User: The target is the large ribosomal subunit protein mL53 from Phlebotominae, the sand flies; the sequence may be only one domain of it.
Target sequence: MFRSGTITRSGGLFSAIAKHSKLINIKPVNRITFQFDPFSKNSTELRRFIFQYSIERVKATNVNCKYRTNIVCDGSPPQVVFDLTKPSGEKEKLTILCENLTCLELLQLTNKHIGQYVVEPEETSKVPLTKSAKAVQKQTKRR
Starting binder: NQALAELFKAGLLLIIQIMAEKMAQASDGEEERVQQQAFEMQDEHAAFMNRYKRKVDELEANQ

Here is the predicted structure of the unmutated complex.
Amino acid sequence: MFRSGTITRSGGLFSAIAKHSKLINIKPVNRITFQFDPFSKNSTELRRFIFQYSIERVKATNVNCKYRTNIVCDGSPPQVVFDLTKPSGEKEKLTILCENLTCLELLQLTNKHIGQYVVEPEETSKVPLTKSAKAVQKQTKRR
Amino acid sequence: NQALAELFKAGLLLIIQIMAEKMAQASDGEEERVQQQAFEMQDEHAAFMNRYKRKVDELEANQ
């Protein structure tokens, strides 16, 4: 069932990836380390994930974040490590073993976990609500 | 081989940089196309590098 994106149509998968890519916010992230064997088929989804984090919109959310790409040749499972700073100033290291995870699943996991540490909770809630109020106004008029 | 893996990395990072710049210039209606193109370019690069490595491995095994 969750493989339906690859079965039904590629357009649906790319739309979902683009949607979640727009949600990426690396403000709490000091360093991202991608590690994979490029000759392993297991690395395909991580490589696609790297592209999403390399988009300029994403990099603009934290210009101080350092990106590292480590290449191995031994067939080791792909992984990504996030060096995070919590709002309190405490450091945290998030390691995700990417074996058997799709690019979309990686985006969903990282957006959920890292998003917890974004510093602007009241501003985030307010901005989406404002946009919804405008849409409702227009809908009512259209009737 | 490590040298081939570093070449793979260099090509991958170049493709990612090019496509990330293209994404920055894309309108909202173009984002899916740029995503698809980026995946296609990565897949073609990977396929090429894997074929090249296989050919090198064959030549070394026949020596």
Everything here is computed, not measured: binding effects are judged from predicted structures of the complex and how their interfaces score. Round one is F8I/K9E/E32V. On the binder's first helix, Phe8 lies against the target's Pro38, Phe39 and Arg47, while Lys9 touches Thr69 and Ile71 and hydrogen-bonds to the backbone of Thr69. On the second helix, Glu32 touches Phe14 and Ser15, with a hydrogen bond to Ser15. Is this triple replacement likely to strengthen binding?

Model: No, it probably weakens it, and by a large margin. The starting design stays the incumbent. In the model, Ile8 loses Arg47, Glu9 keeps only Ile71, and Val32 still touches Phe14 and Ser15 but has no hydrogen bond. Smaller, charge-reversed and nonpolar side chains arrive together here, so the drop can't be pinned on any one of them.

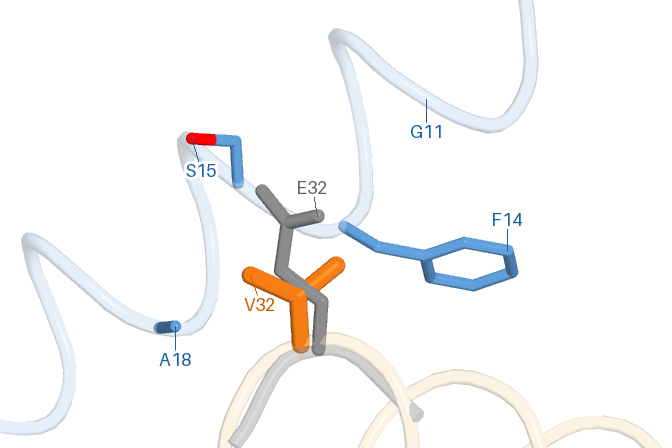
E32V beside the target's Phe14 and Ser15, with the old side chain in gray, the new one in orange and target residues in blue. Dashes in these pictures mark polar contacts in a single prediction; the discussion ignores those that don't recur across predictions.

User: Round two is F8M alone. Phe8 still has its place against the target's Pro38, Phe39 and Arg47. Rank the variant against the incumbent: which binds more strongly?

Model: The incumbent is predicted to bind more strongly, so Phe8 stays. Met8 touches only Pro38; the contacts with Phe39 and Arg47 are gone. Methionine is nonpolar too, so the likely loss is the broad aromatic ring, which can cover more of this patch.

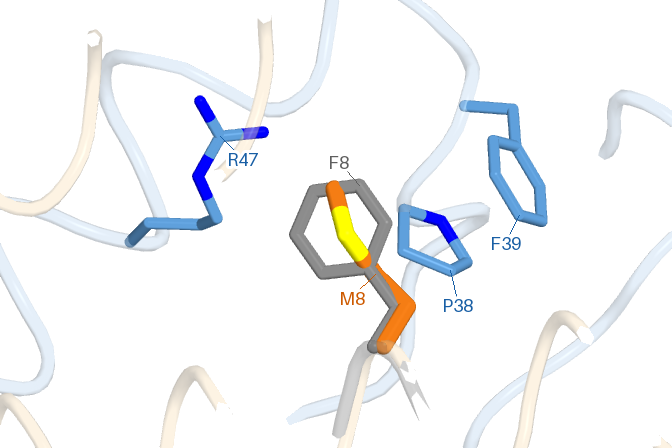
F8M near the target's Pro38, Phe39 and Arg47.

User: Now the start of helix one. Gln2 rests against the target's Cys73 and does little else. I'm thinking about Q2R. Worth it?

Model: Probably, yes. A gain in binding is predicted, and Q2R is carried forward in a new incumbent. Arg2 keeps Cys73 and adds a hydrogen bond to the backbone of the target's Ile71. Arginine is longer than glutamine and rich in hydrogen-bonding groups, which probably helps it make that extra link.

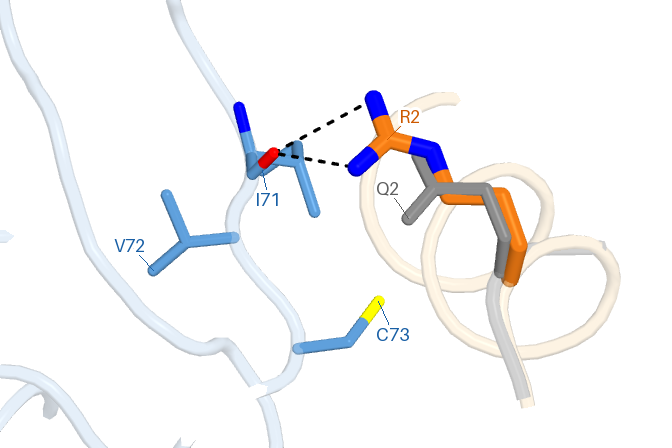
Q2R near the target's Ile71, Val72 and Cys73.

User: On helix two, the binder's Phe39 touches the target's Phe14, Ile17 and Arg48. Does the F39M variant bind more tightly than the incumbent?

Model: No, just as tightly, by prediction. The incumbent keeps Phe39. Met39 holds on to Phe14 and Arg48 but gives up Ile17. Both side chains are large and nonpolar, which may be most of what this position needs.

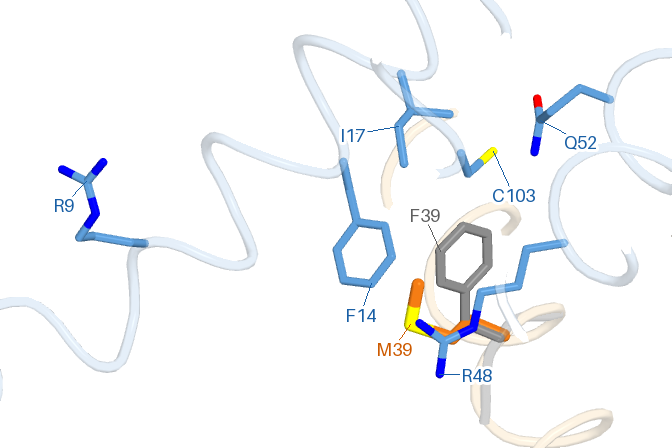
F39M near the target's Phe14, Ile17 and Arg48.

User: Back on helix one, Leu4 sits against the target's own Phe39. Tell me whether the L4F variant gains or loses affinity.

Model: It loses affinity in the prediction, so Leu4 stays. Phe4 touches the same target residue, Phe39, so the contacts don't explain the drop. The larger ring may simply fit less well there, but that is a guess.

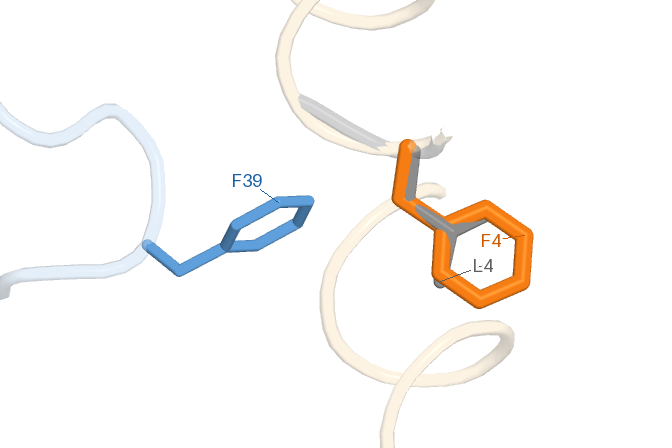
L4F beside the target's Phe39.

User: Gln35, on helix two, hydrogen-bonds to the target's Gln52. Is Q35N likely to strengthen binding?

Model: No, it's probably neutral, and the incumbent is unchanged. Asn35 keeps the hydrogen bond to Gln52 and also touches Phe14. Asparagine is a shorter side chain with the same amide group, so a similar result is plausible.

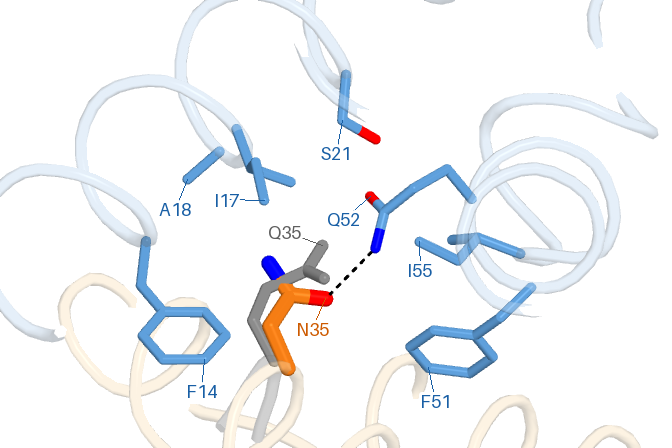
Q35N near the target's Phe14, Ile17 and Gln52.

User: Next is L13I/I16R/A38G. Leu13 only grazes the target's Thr69. Ile16, also on helix one, lies against Ile50 and Phe51, and Ala38 on helix two meets Phe51 as well. Rank the variant against the incumbent.

Model: The incumbent is predicted to bind far more strongly, and none of the three is kept. Ile13 has no lasting contact, Gly38 scarcely reaches Phe51, and the binder's Met23 loses Phe51 too. Arg16 still touches Ile50 and Phe51 and adds Ser54. A charge placed against nonpolar residues is a plausible cost, but the round doesn't separate it from the other two replacements.

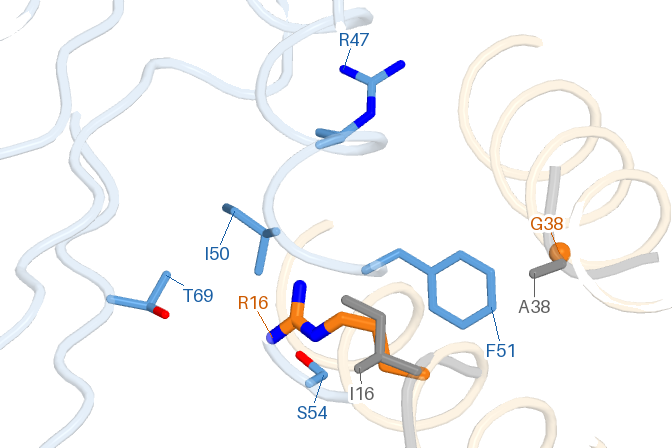
I16R and A38G near the target's Ile50, Phe51 and Ser54.

User: Three on helix two: A38L/D43S/M49K. Ala38 touches the target's Phe51, Asp43 forms a salt bridge with Arg48, and Met49 sits against Phe39. Worth it?

Model: Probably not; binding is predicted to fall a long way, and the incumbent stands. The model doesn't settle on a reliable placement for this variant, so its new contacts can't be read. The set removes a salt bridge, enlarges a small residue and puts a charge beside an aromatic ring. Any of these could hurt, and nothing here tells them apart.

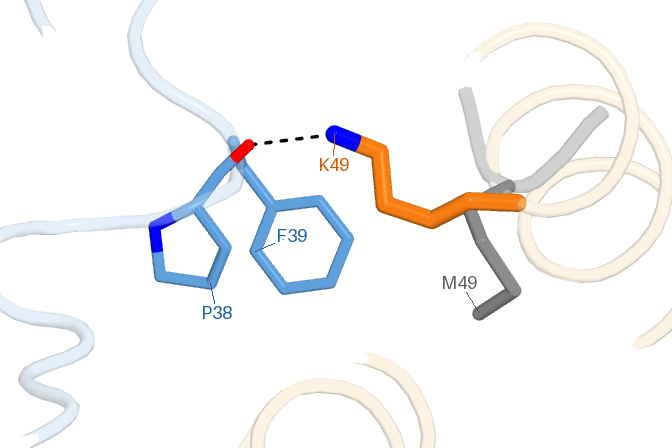
M49K near the target's Pro38 and Phe39.

User: Then L4I/F8N/M49L. Leu4 and Met49 both touch the target's Phe39, and Phe8 covers Pro38, Phe39 and Arg47. Does this variant bind more tightly than the incumbent?

Model: No, far less tightly, according to the prediction. All three original residues remain. Again the predicted placement is too uncertain to describe contacts. F8N swaps a large aromatic for a small polar side chain, which fits the earlier loss with F8M, but its share of the damage isn't isolated.

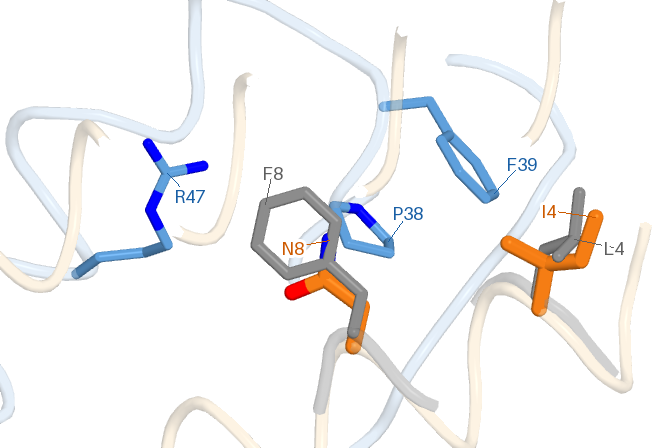
L4I and F8N near the target's Pro38, Phe39 and Arg47.

User: Lys9 by itself this time. It touches the target's Thr69 and Ile71 and hydrogen-bonds to the backbone of Thr69. Does K9N gain or lose affinity?

Model: Neither; affinity is predicted to be unchanged, and Lys9 stays in the incumbent. Asn9 reaches only Ile71, and the binder's Phe8 loses Arg47 as well. Since the score holds despite those losses, the lysine's hydrogen bond probably contributes little.

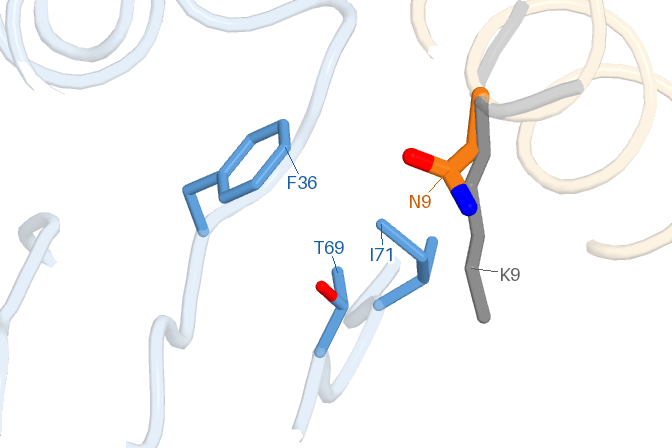
K9N near the target's Phe36, Thr69 and Ile71.

User: Leu12, in the middle of helix one, lies against the target's Phe36 and Arg47. Is L12K likely to strengthen binding?

Model: No, it probably weakens it severely. Leu12 is retained. The variant has no dependable predicted placement, so there are no new contacts to report. The likely trouble is charge: lysine is a poor partner for Phe36, and it carries the same positive charge as Arg47.

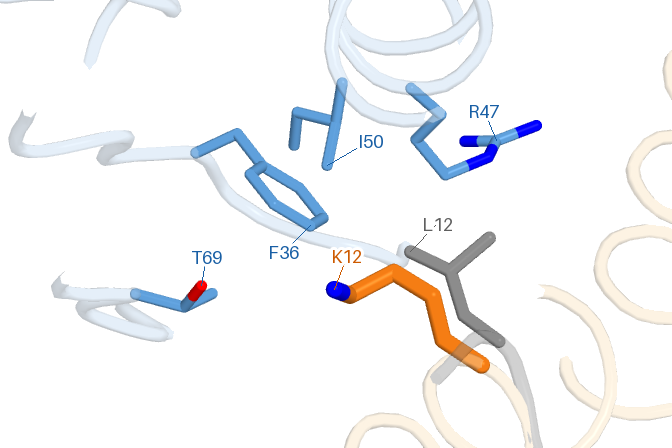
L12K near the target's Phe36, Ile50 and Arg47.

User: Near the end of helix two, Asn50 only brushes the target's Phe39. Rank N50M against the incumbent.

Model: Neither is ahead; they look equivalent in the prediction, and Asn50 stays for now. Met50 makes fuller contact with Phe39, while the binder's Glu31 and Gln35 pick up contacts with Lys22 and Ala18. The added nonpolar contact perhaps sits too near the edge to count for much.

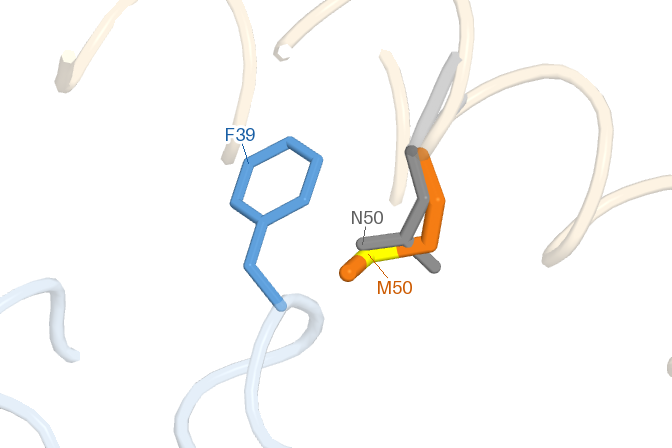
N50M beside the target's Phe39.

User: Position 35 again, where Gln35 hydrogen-bonds to the target's Gln52. I'm thinking about Q35E. Worth it?

Model: Probably not; binding is predicted to fall, and Gln35 remains. Glu35 trades the Gln52 hydrogen bond for one to the backbone of Ala18, and touches Ile17 and Ala18. Elsewhere, the binder's Ala5 loses Pro38 and Phe8 loses Arg47. A negative charge among mostly nonpolar neighbors is the likely problem, since the uncharged asparagine was neutral here.

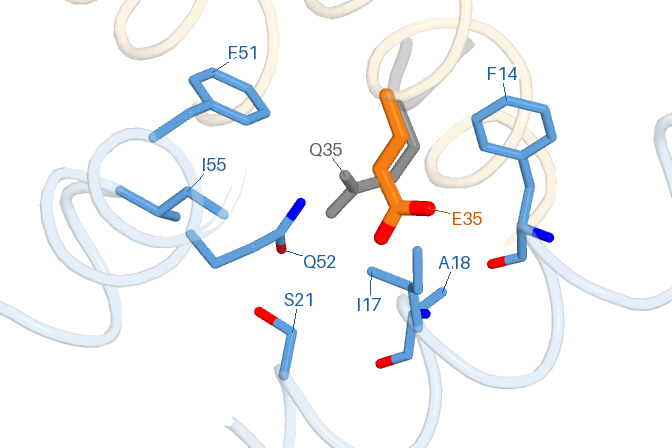
Q35E near the target's Ile17, Ala18 and Gln52.

User: Gln42, on helix two, makes only light contact with the target's Arg47, Arg48 and Phe51. Does the Q42M variant bind more tightly than the incumbent?

Model: Yes, more tightly, by prediction, so Q42M joins Q2R in the new incumbent. Met42 settles firmly against Arg47 and Arg48. That comes even though Ala5 loses Pro38 and Phe8 loses Arg47. A nonpolar side chain can lie along the carbon-rich part of an arginine, which probably suits this spot better than glutamine does.

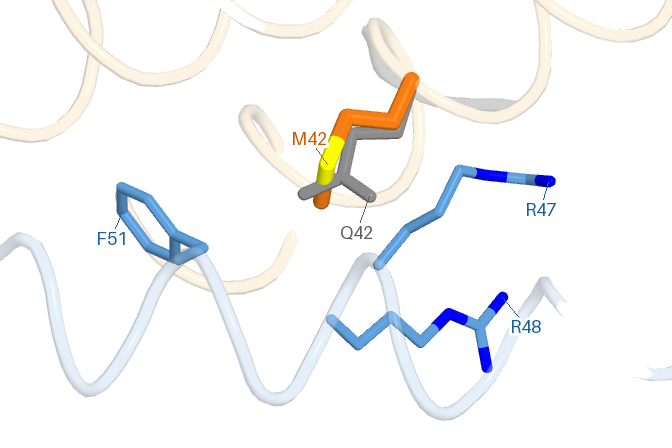
Q42M near the target's Arg47, Arg48 and Phe51.

User: From that incumbent, Q35L/N50H/Y52L. Gln35 touches the target's Phe51 and hydrogen-bonds to Gln52, Asn50 grazes Phe39, and Tyr52 has no steady contact. Does the variant gain or lose affinity?

Model: It gains affinity in the prediction, and all three replacements are carried forward. Leu35 gives up the hydrogen bond but touches Phe14, Ile17 and Phe51. His50 contacts Phe39 and hydrogen-bonds to the backbone of Pro38. Leu52 still touches nothing steadily. The binder's Phe8 gains Phe36 and Arg47, and Met42 gains Phe51. Leucine among nonpolar residues is a sensible match, but the three came together, so the credit is shared.

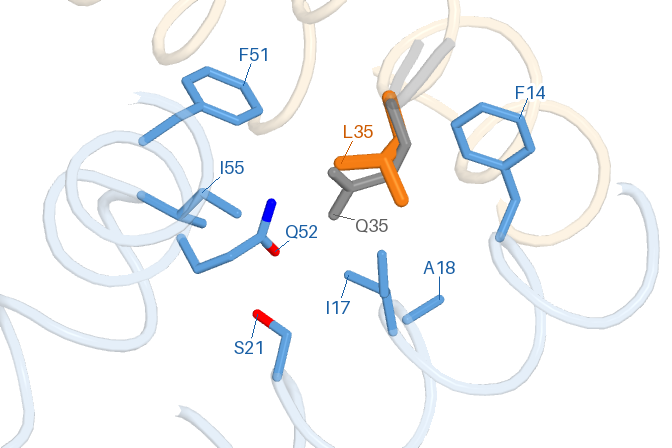
Q35L near the target's Phe14, Ile17, Phe51 and Gln52.

User: The binder's Phe39 still touches the target's Phe14, Ile17 and Arg48. Is F39Y likely to strengthen binding?

Model: No, it probably weakens it, so Phe39 stays. Tyr39 actually gains hydrogen bonds, to Gln52 and to the backbone of Arg48, and touches Phe51. But it loses Ile17, while Phe8 loses Phe36 and Arg47, and His50 loses its hydrogen bond to Pro38. The added polar group probably disturbs a site where nonpolar methionine did no harm.

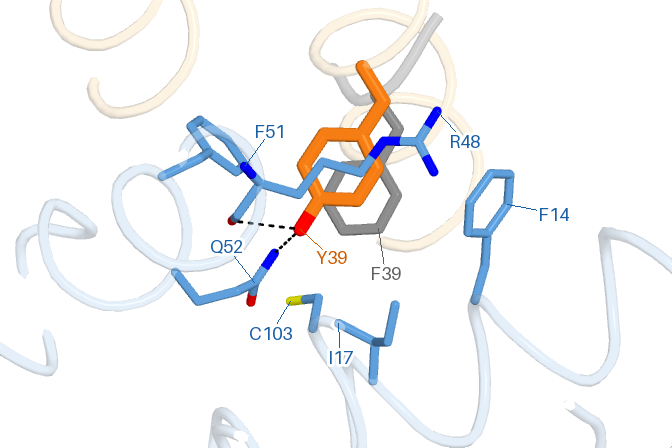
F39Y near the target's Phe14, Ile17, Arg48 and Gln52.

User: Met42 now touches the target's Arg47, Arg48 and Phe51. Rank M42L against the incumbent.

Model: Neither leads; they look equivalent by prediction, and Met42 is kept. Leu42 still touches Arg48, loses Phe51, and its own backbone hydrogen-bonds to Arg47. Both side chains are nonpolar and similar in size, which probably explains the tie.

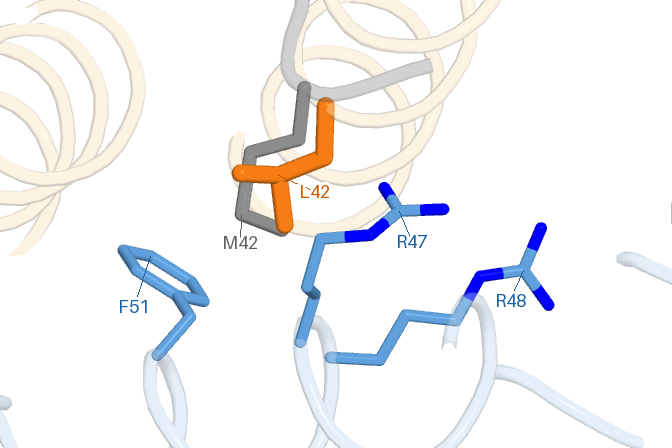
M42L near the target's Arg47, Arg48 and Phe51.

User: So which design ends up best, and how does it compare with the start?

Model: The last incumbent, carrying Q2R/Q35L/Q42M/N50H/Y52L. It is predicted to bind far better than the starting design, and its modelled interface is a confident one.
Final design: NRALAELFKAGLLLIIQIMAEKMAQASDGEEERVLQQAFEMMDEHAAFMHRLKRKVDELEANQ

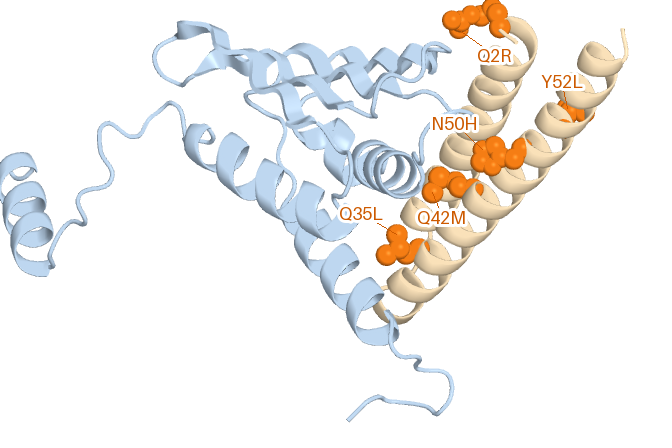
The whole final complex, with the target in pale blue, the binder in pale orange and the side chains that differ from the start as orange spheres.

User: What does this target want from a binder, then?

Model: The predictions favor two helices with a nonpolar face. On helix one, Leu4, Phe8, Leu12, Ile16, Met19 and Met23 cover a patch that includes the target's Phe36, Pro38, Phe39, Ile50 and Phe51. Position 8 favors phenylalanine over methionine, position 4 leucine over phenylalanine, and position 12 leucine, decisively, over lysine. At position 2, arginine does better than glutamine, probably by reaching the backbone of Ile71. Position 9 is tolerant: asparagine does as well as lysine.

On helix two, position 39 wants a large nonpolar side chain: phenylalanine and methionine tie, and tyrosine falls behind. Position 42 favors methionine or leucine, beside Arg47 and Arg48. Position 35 accepts glutamine or asparagine but not glutamate; leucine looks promising there, though it was only tried alongside N50H and Y52L. The salt bridges from Glu31 to Lys22 and from Asp43 to Arg48 are worth keeping on general grounds, but neither was tested alone.

What to avoid is mainly charge or added polarity on the nonpolar face. Nor should new contacts be taken as proof of a gain: F39Y and Q35E both pick up hydrogen bonds and are still predicted to bind less well.